Designing a minibinder for a bacterial DUF1569 domain-containing protein

The target was a DUF1569 domain-containing protein from bacteria, with this sequence: MPTIFDPAARAGLMTRVGALAPEAPRRWGRMDAPLMLAHLTEALRMATGDLPIAPRGGPLSWPPVRHAIIHWLPFPKGAPTAPELLSRAAVDFDVERRQLAGLLERVAAPAHTFGAHPAFGTLSREDWGVLIYRHMDNHLRQFSA

The starting minibinder had this sequence: DDEEDLEELSRFLDELFEDPDSEEKQEEFARFLDERIARLRRRGSEDDSELIQVFELFRENREEFVKNLGYMPF

Backbone model:
């Protein structure tokens, strides 16, 4: 399973982000490309701690459940997105991509320490690395990128 | 196989997200989970214990999963 802690995996993700056009058609869901690109940035701001989101509790935090979701389960296409992560759309794609790239490098840095995930609770560094990769990969596939 | 079962689990979750109050879809989900748990138990592999636990947790808590999954980051 790819992880954002592999530099080649991060470079691959950013190449795909670089190919994303503002007019790219979505394959599923309700986001357009500007909203999705900003959503990835905001999700990384959550992972850096720059965007605090209140814990929600519930069965997603149960260790067997979160392990299965993070590592095994194909992400459901219809899962709703937290409204805190849908607050804005990208305006200047070059600016947004540079911000996204910087945040991705921040969360991958060896010195970065993760807080709790709002739904999953306390995750290992390994789980964070897989989750961030799979989240970005899923949204890029949503736009054929 | 296990990959196909996980893909079908994901499809059931998608259907429930579209219509969270559907008693019919909840019952179909429960039958799917019961069948897969029974199949895995008949298979008898020690490697299946984690997958069985996951399916049992979804089976016992399916309404709570649908209510609480709804706003989480994917």

Every structure and binding outcome described here was predicted by computation, and none was measured.

The first trial combined the binder replacements F17R, N61E and E64Y. Next to the starting design, this variant was predicted to bind far worse. F17 had rested against target P76, G78, A79 and P80, while N61 and E64 had met target W62 and P59. The variant could not be placed reliably, though new charges beside these largely nonpolar surfaces may have hurt.

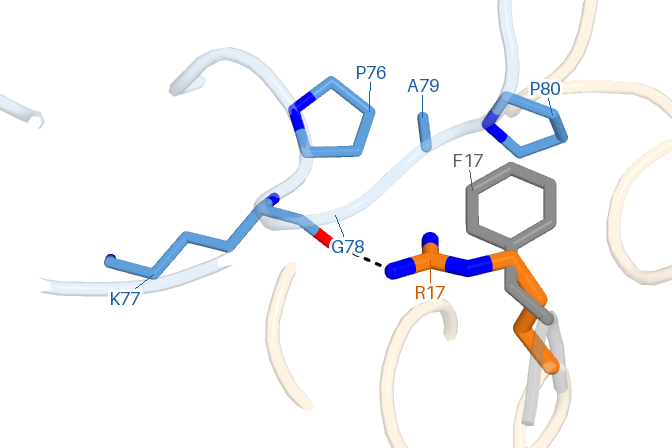
F17R near target P76 to P80, with the old side chain gray, the new one orange and target residues blue. Each close-up shows one of several predicted models, with close polar atoms joined by dashes; the discussion ignores those that don't recur across predictions.

The second trial introduced E64V and F65W, and the modelled hold on the target became much looser. Both original residues had touched target P59, and F65 also reached target V65. With no dependable model of the complex, crowding by tryptophan remained only a guess.

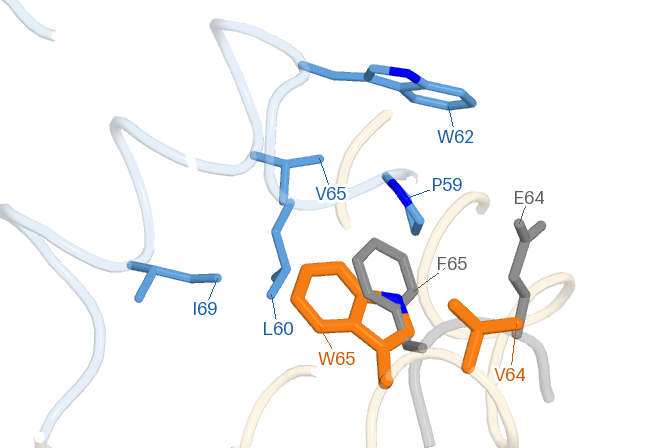
F65W and E64V with target P59, L60, W62, V65 and I69.

Together, E7M, S10P and F17V sharply reduced predicted binding. M7 leaned more firmly on target P74, but P10 lost serine's hydrogen bond to that residue's backbone and may have distorted the first helix. The small V17 only grazed the target loop that phenylalanine had covered.

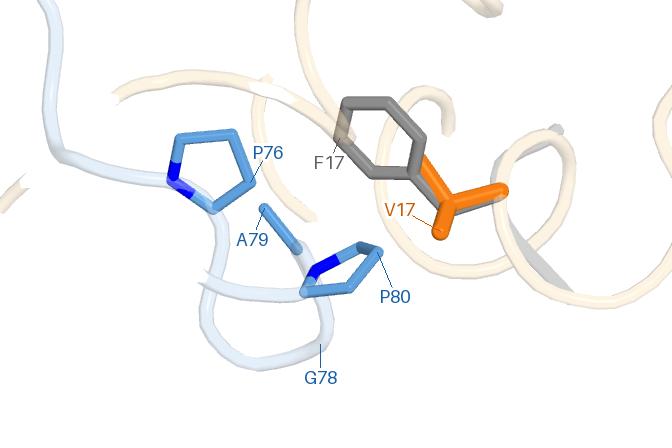
F17V with target P76, G78, A79 and P80.

With L69M and G70A, the complex was expected to be more stable. M69 kept leucine's contact with target L60, and A70 settled against target P80, which glycine had scarcely reached. Binder F65 also gained target W62. Alanine may have filled a gap and steadied the third helix, though neither replacement was tested alone. This variant became the parent sequence, the basis for further replacements.

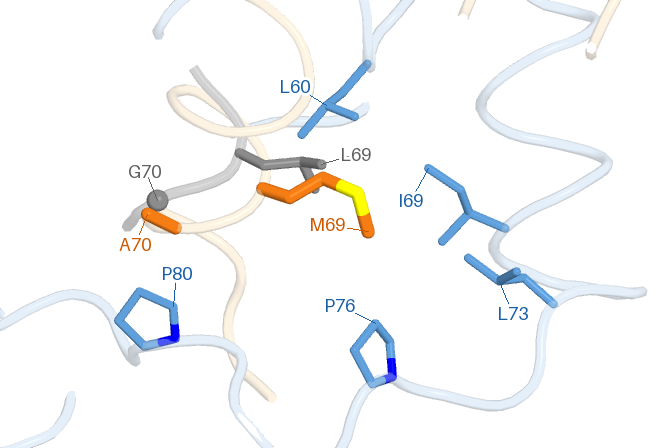
L69M and G70A with target L60, I69, L73, P76 and P80.

Under L57Y and P73M, the predicted interaction was disfavoured relative to the parent sequence. Y57 exchanged target P64 for P59, and binder Q53, N61 and F65 lost contacts nearby, suggesting that the larger ring disturbed their fit. M73 left target L85 and H117 for F75 and bonded through its backbone to target H135.

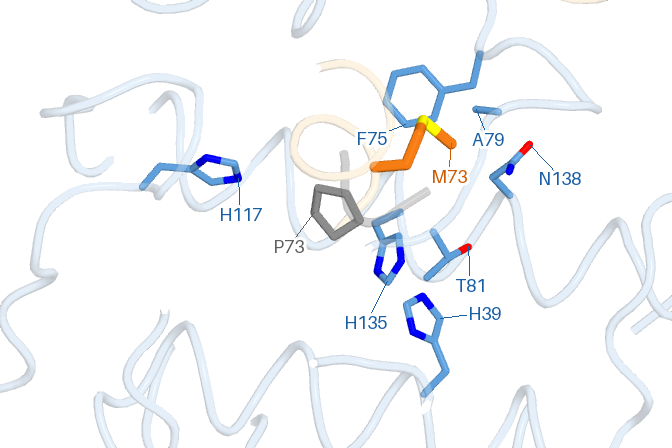
P73M with target residues including H39, F75, T81 and H135.

As a result of L13W and L57V, much predicted affinity was lost. The shorter V57 no longer reached target P64. W13 added target P74 to its contact with P76, but binder S10 and D14 lost hydrogen bonds to the target backbone at P74 and G78, perhaps because the bulky ring displaced them.

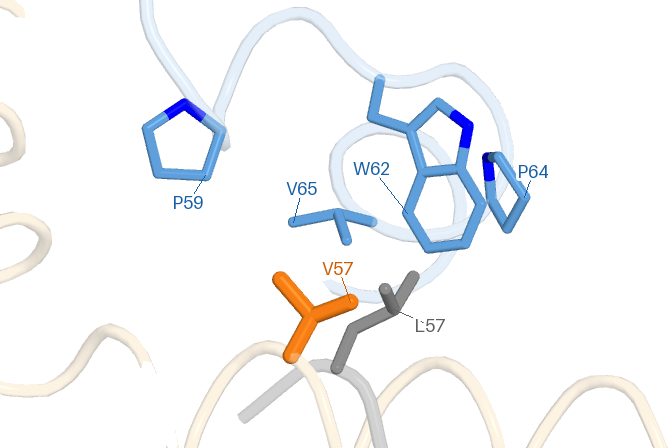
L57V with target P59, W62, P64 and V65.

Next to the parent sequence, the L6Y, E7V and N61I variant was predicted to bind far worse. Y6 abandoned target W72 for L73 and P74, and V7 made no lasting contact. I61 spread from target W62 onto P59 and V65, while binder F65 lost P59 and W62, so the gain may have come at a neighbour's expense.

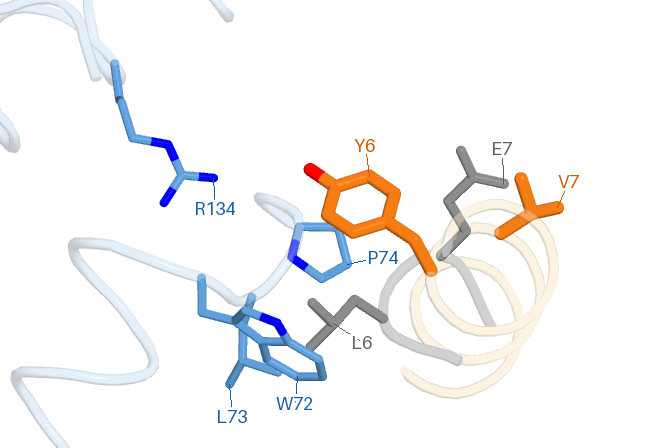
L6Y and E7V with target W72, L73, P74 and R134, the old binder overlaid on the new pose.

The next trial made L9Q, E64D and F74L, and the computed hold loosened greatly. Polar Q9 only brushed target L73, a natural partner for the original leucine, while D64 stayed on target P59. L74 moved from target I69 and F75 to M46, L85, H117 and P118, giving up its backbone hydrogen bonds to target T81 and H139.

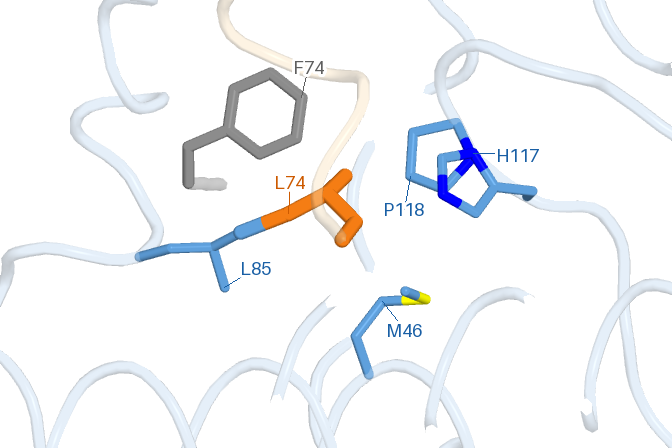
F74L with target M46, L85, H117 and P118, the old binder overlaid on the new pose.

In this binder, L57V, A70I and F74E strongly reduced modelled binding. V57 again fell short of target P64. I70 kept target P80 and added a backbone hydrogen bond with target A82. E74 bonded to target T81 and touched H139, but lost the aromatic ring's contacts with target I69 and F75, which a carboxylate probably could not replace.

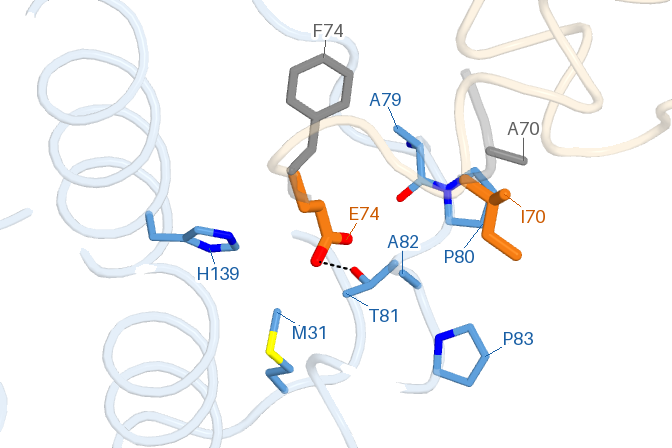
F74E and A70I with target residues including P80, T81, A82 and H139.

Once the binder acquired D14E and P73D, the complex was predicted to be more stable. E14 kept its contacts with target P76 and K77, including the bond to the K77 backbone, but lost the bond to G78. Where proline had lain against target L85 and H117, D73 formed hydrogen bonds with target H39, T81, H135 and H139. A carboxylate suits such a cluster of donors, making it a plausible source of the gain. Both replacements entered the parent sequence.

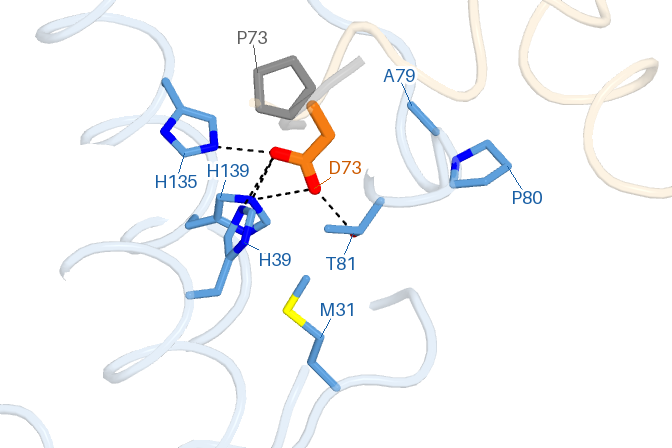
P73D with target residues including H39, T81, H135 and H139.

With S10V and D73W, the modelled interaction was disfavoured. V10 traded serine's hydrogen bond for nonpolar contact with target L73, P74 and P76. W73 turned toward target I69, F75 and P76 and gave up aspartate's hydrogen bonds, which suggested that this position benefited more from polar bonding than from bulk.

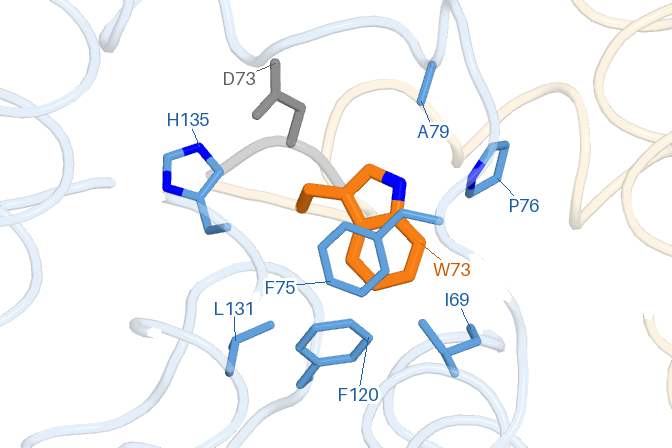
D73W with target residues including I69, F75, P76 and H135.

Through S10M, F65I and F74W, predicted affinity was gained. M10 covered target L73, P74 and P76, showing that serine's hydrogen bond was dispensable in this combination. I65 retained only target P59 of phenylalanine's partners. Whereas F74 had lain among target residues including M46, L85 and H117, W74 rested on target F75 and P76, its backbone bonding to H135 and H139. Better coverage of the target's proline-rich loop may have helped. All three replacements joined the parent sequence.

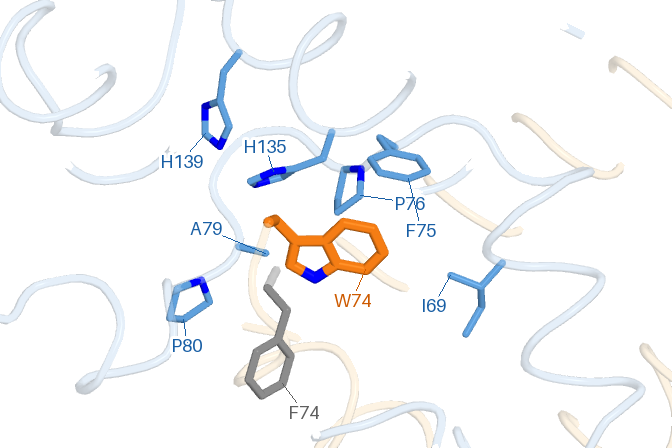
F74W with target residues including F75, P76, H135 and H139, the old binder overlaid on the new pose.

Compared with this parent sequence, the F58V and W74Q variant was predicted to bind far worse, and its position on the target was uncertain. Glutamine removed the ring that had met target F75 and P76. F58 had only skimmed target V65 and L73, but may have supported the binder's fold.

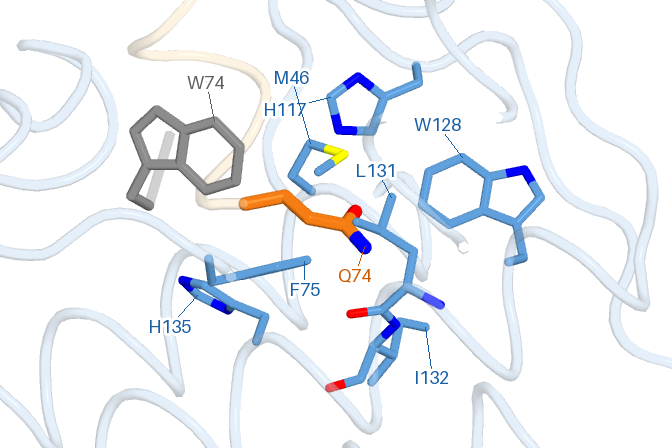
W74Q with target residues including M46, F75, H117 and H135, the variant overlaid on the earlier design's pose.

The pair E50L and Q53A left the predicted hold much looser. L50 kept target W72 and added P64 and H67, while A53 lost glutamine's contact with P64, and binder N68 lost target P59. These modest shifts did not explain so large a decline.

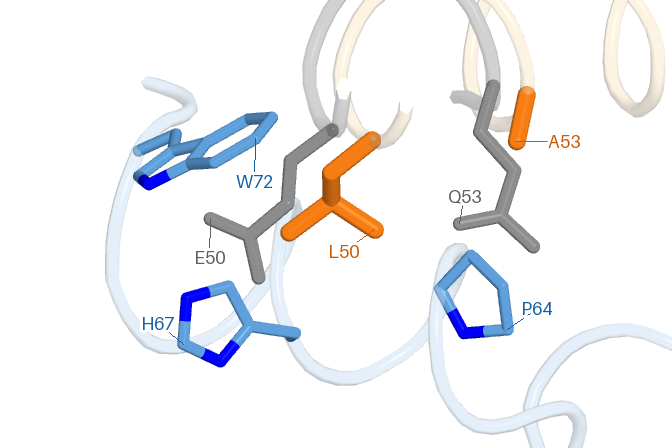
E50L and Q53A with target P64, H67 and W72.

E14D with I65E greatly reduced computed binding and gave no trustworthy pose. E14 had met target P76 and K77, but aspartate had done so too in earlier designs. The likelier problem was a charge at binder position 65, where isoleucine had touched target P59 in a nonpolar patch.

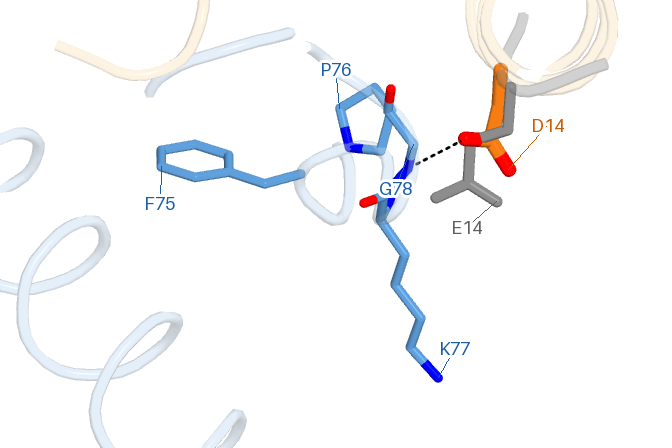
E14D with target F75, P76, K77 and G78.

With F17W and N61K, the complex was expected to be far less stable. W17 still touched target P76 and A79, and K61 still touched target W62, so their own contacts offered no explanation. Elsewhere, binder M72 lost target F120, and the W74 backbone lost its bond to target H135.

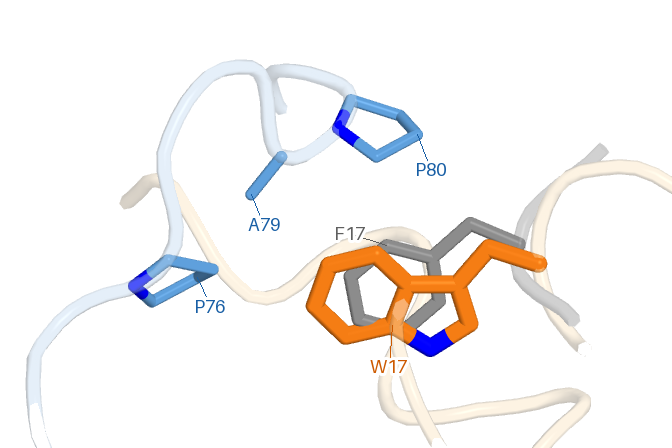
F17W with target P76, A79 and P80.

Under L6K and E14A, the predicted interaction was disfavoured. K6 kept target L73 but lost W72, whose ring probably suited leucine better. A14 lost target P76 and, lacking a carboxylate, the hydrogen bond to the target K77 backbone.

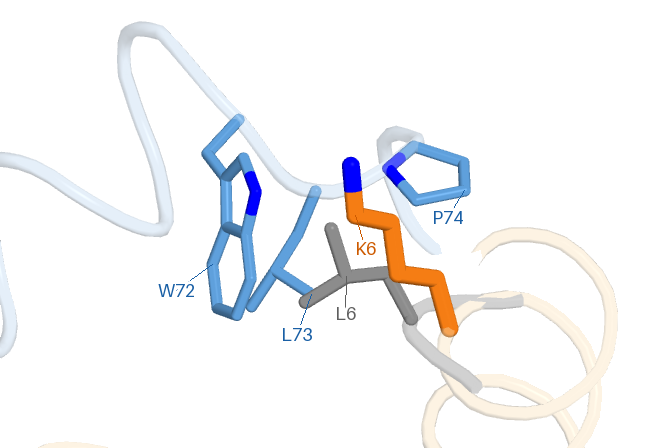
L6K with target W72, L73 and P74.

E14M and F58L cost a great deal of predicted affinity. M14 touched target P76 but could not reproduce the bond to K77. L58 made no sustained target contact, while binder L57 lost target W62 and V65 and binder M69 lost target L60, suggesting that F58 had helped position the third helix.

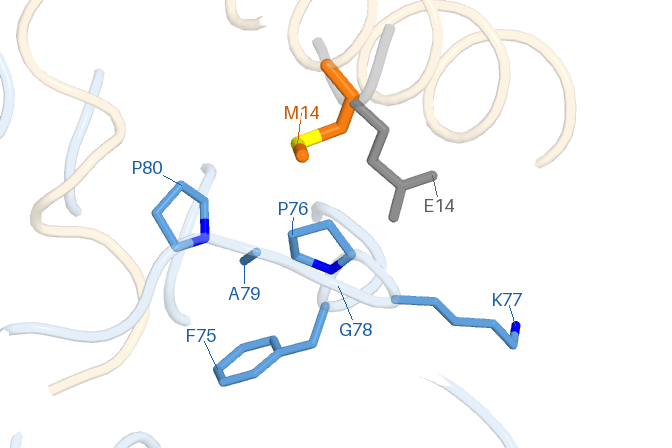
E14M with target F75 to P80.

The best design overall came from the twelfth trial and carried S10M, D14E, F65I, L69M, G70A, P73D and F74W. It had a confidently modelled interface and was predicted to bind far better than the start. Its sequence was: DDEEDLEELMRFLEELFEDPDSEEKQEEFARFLDERIARLRRRGSEDDSELIQVFELFRENREEIVKNMAYMDW

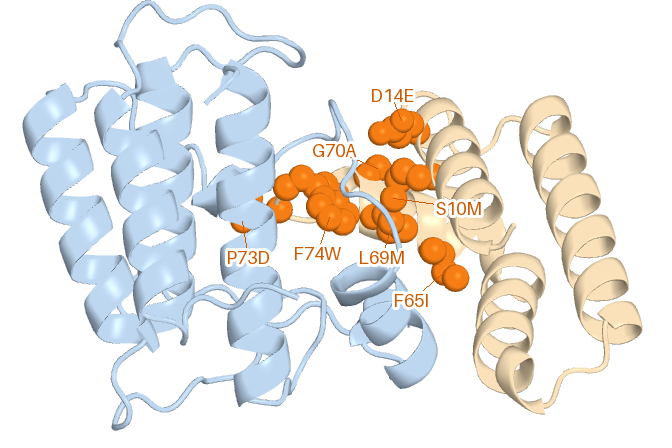
The final complex, with the target pale blue, the binder pale orange and side chains that differ from the start as orange spheres.

Because replacements always came in groups, preferences at single positions remained inferences. In the binder's first helix, the predictions favoured nonpolar L6, L9, M10 and F17 along the target stretch from W72 to A79, with an acidic side chain at position 14 bonding to the target K77 backbone. In the third helix, they favoured V54, L57, I65 and M69 against the nonpolar target surface of P59, L60, W62, P64, V65, A68 and I69, with E50 and L51 beside target W72 and alanine at position 70. In the tail, they favoured M72 against target A119 and F120, aspartate at position 73 bonding to target H39, and an aromatic residue at position 74 with its backbone bonded to target H135 and H139.

The predictions argued against new charges at binder positions 6, 17, 61 and 65, against resizing F17, L57 or F58, and against losing the acidic groups at positions 14 and 73 or the ring at position 74. Added bulk or new contacts alone did not reliably improve predicted binding, especially when neighbouring residues lost theirs.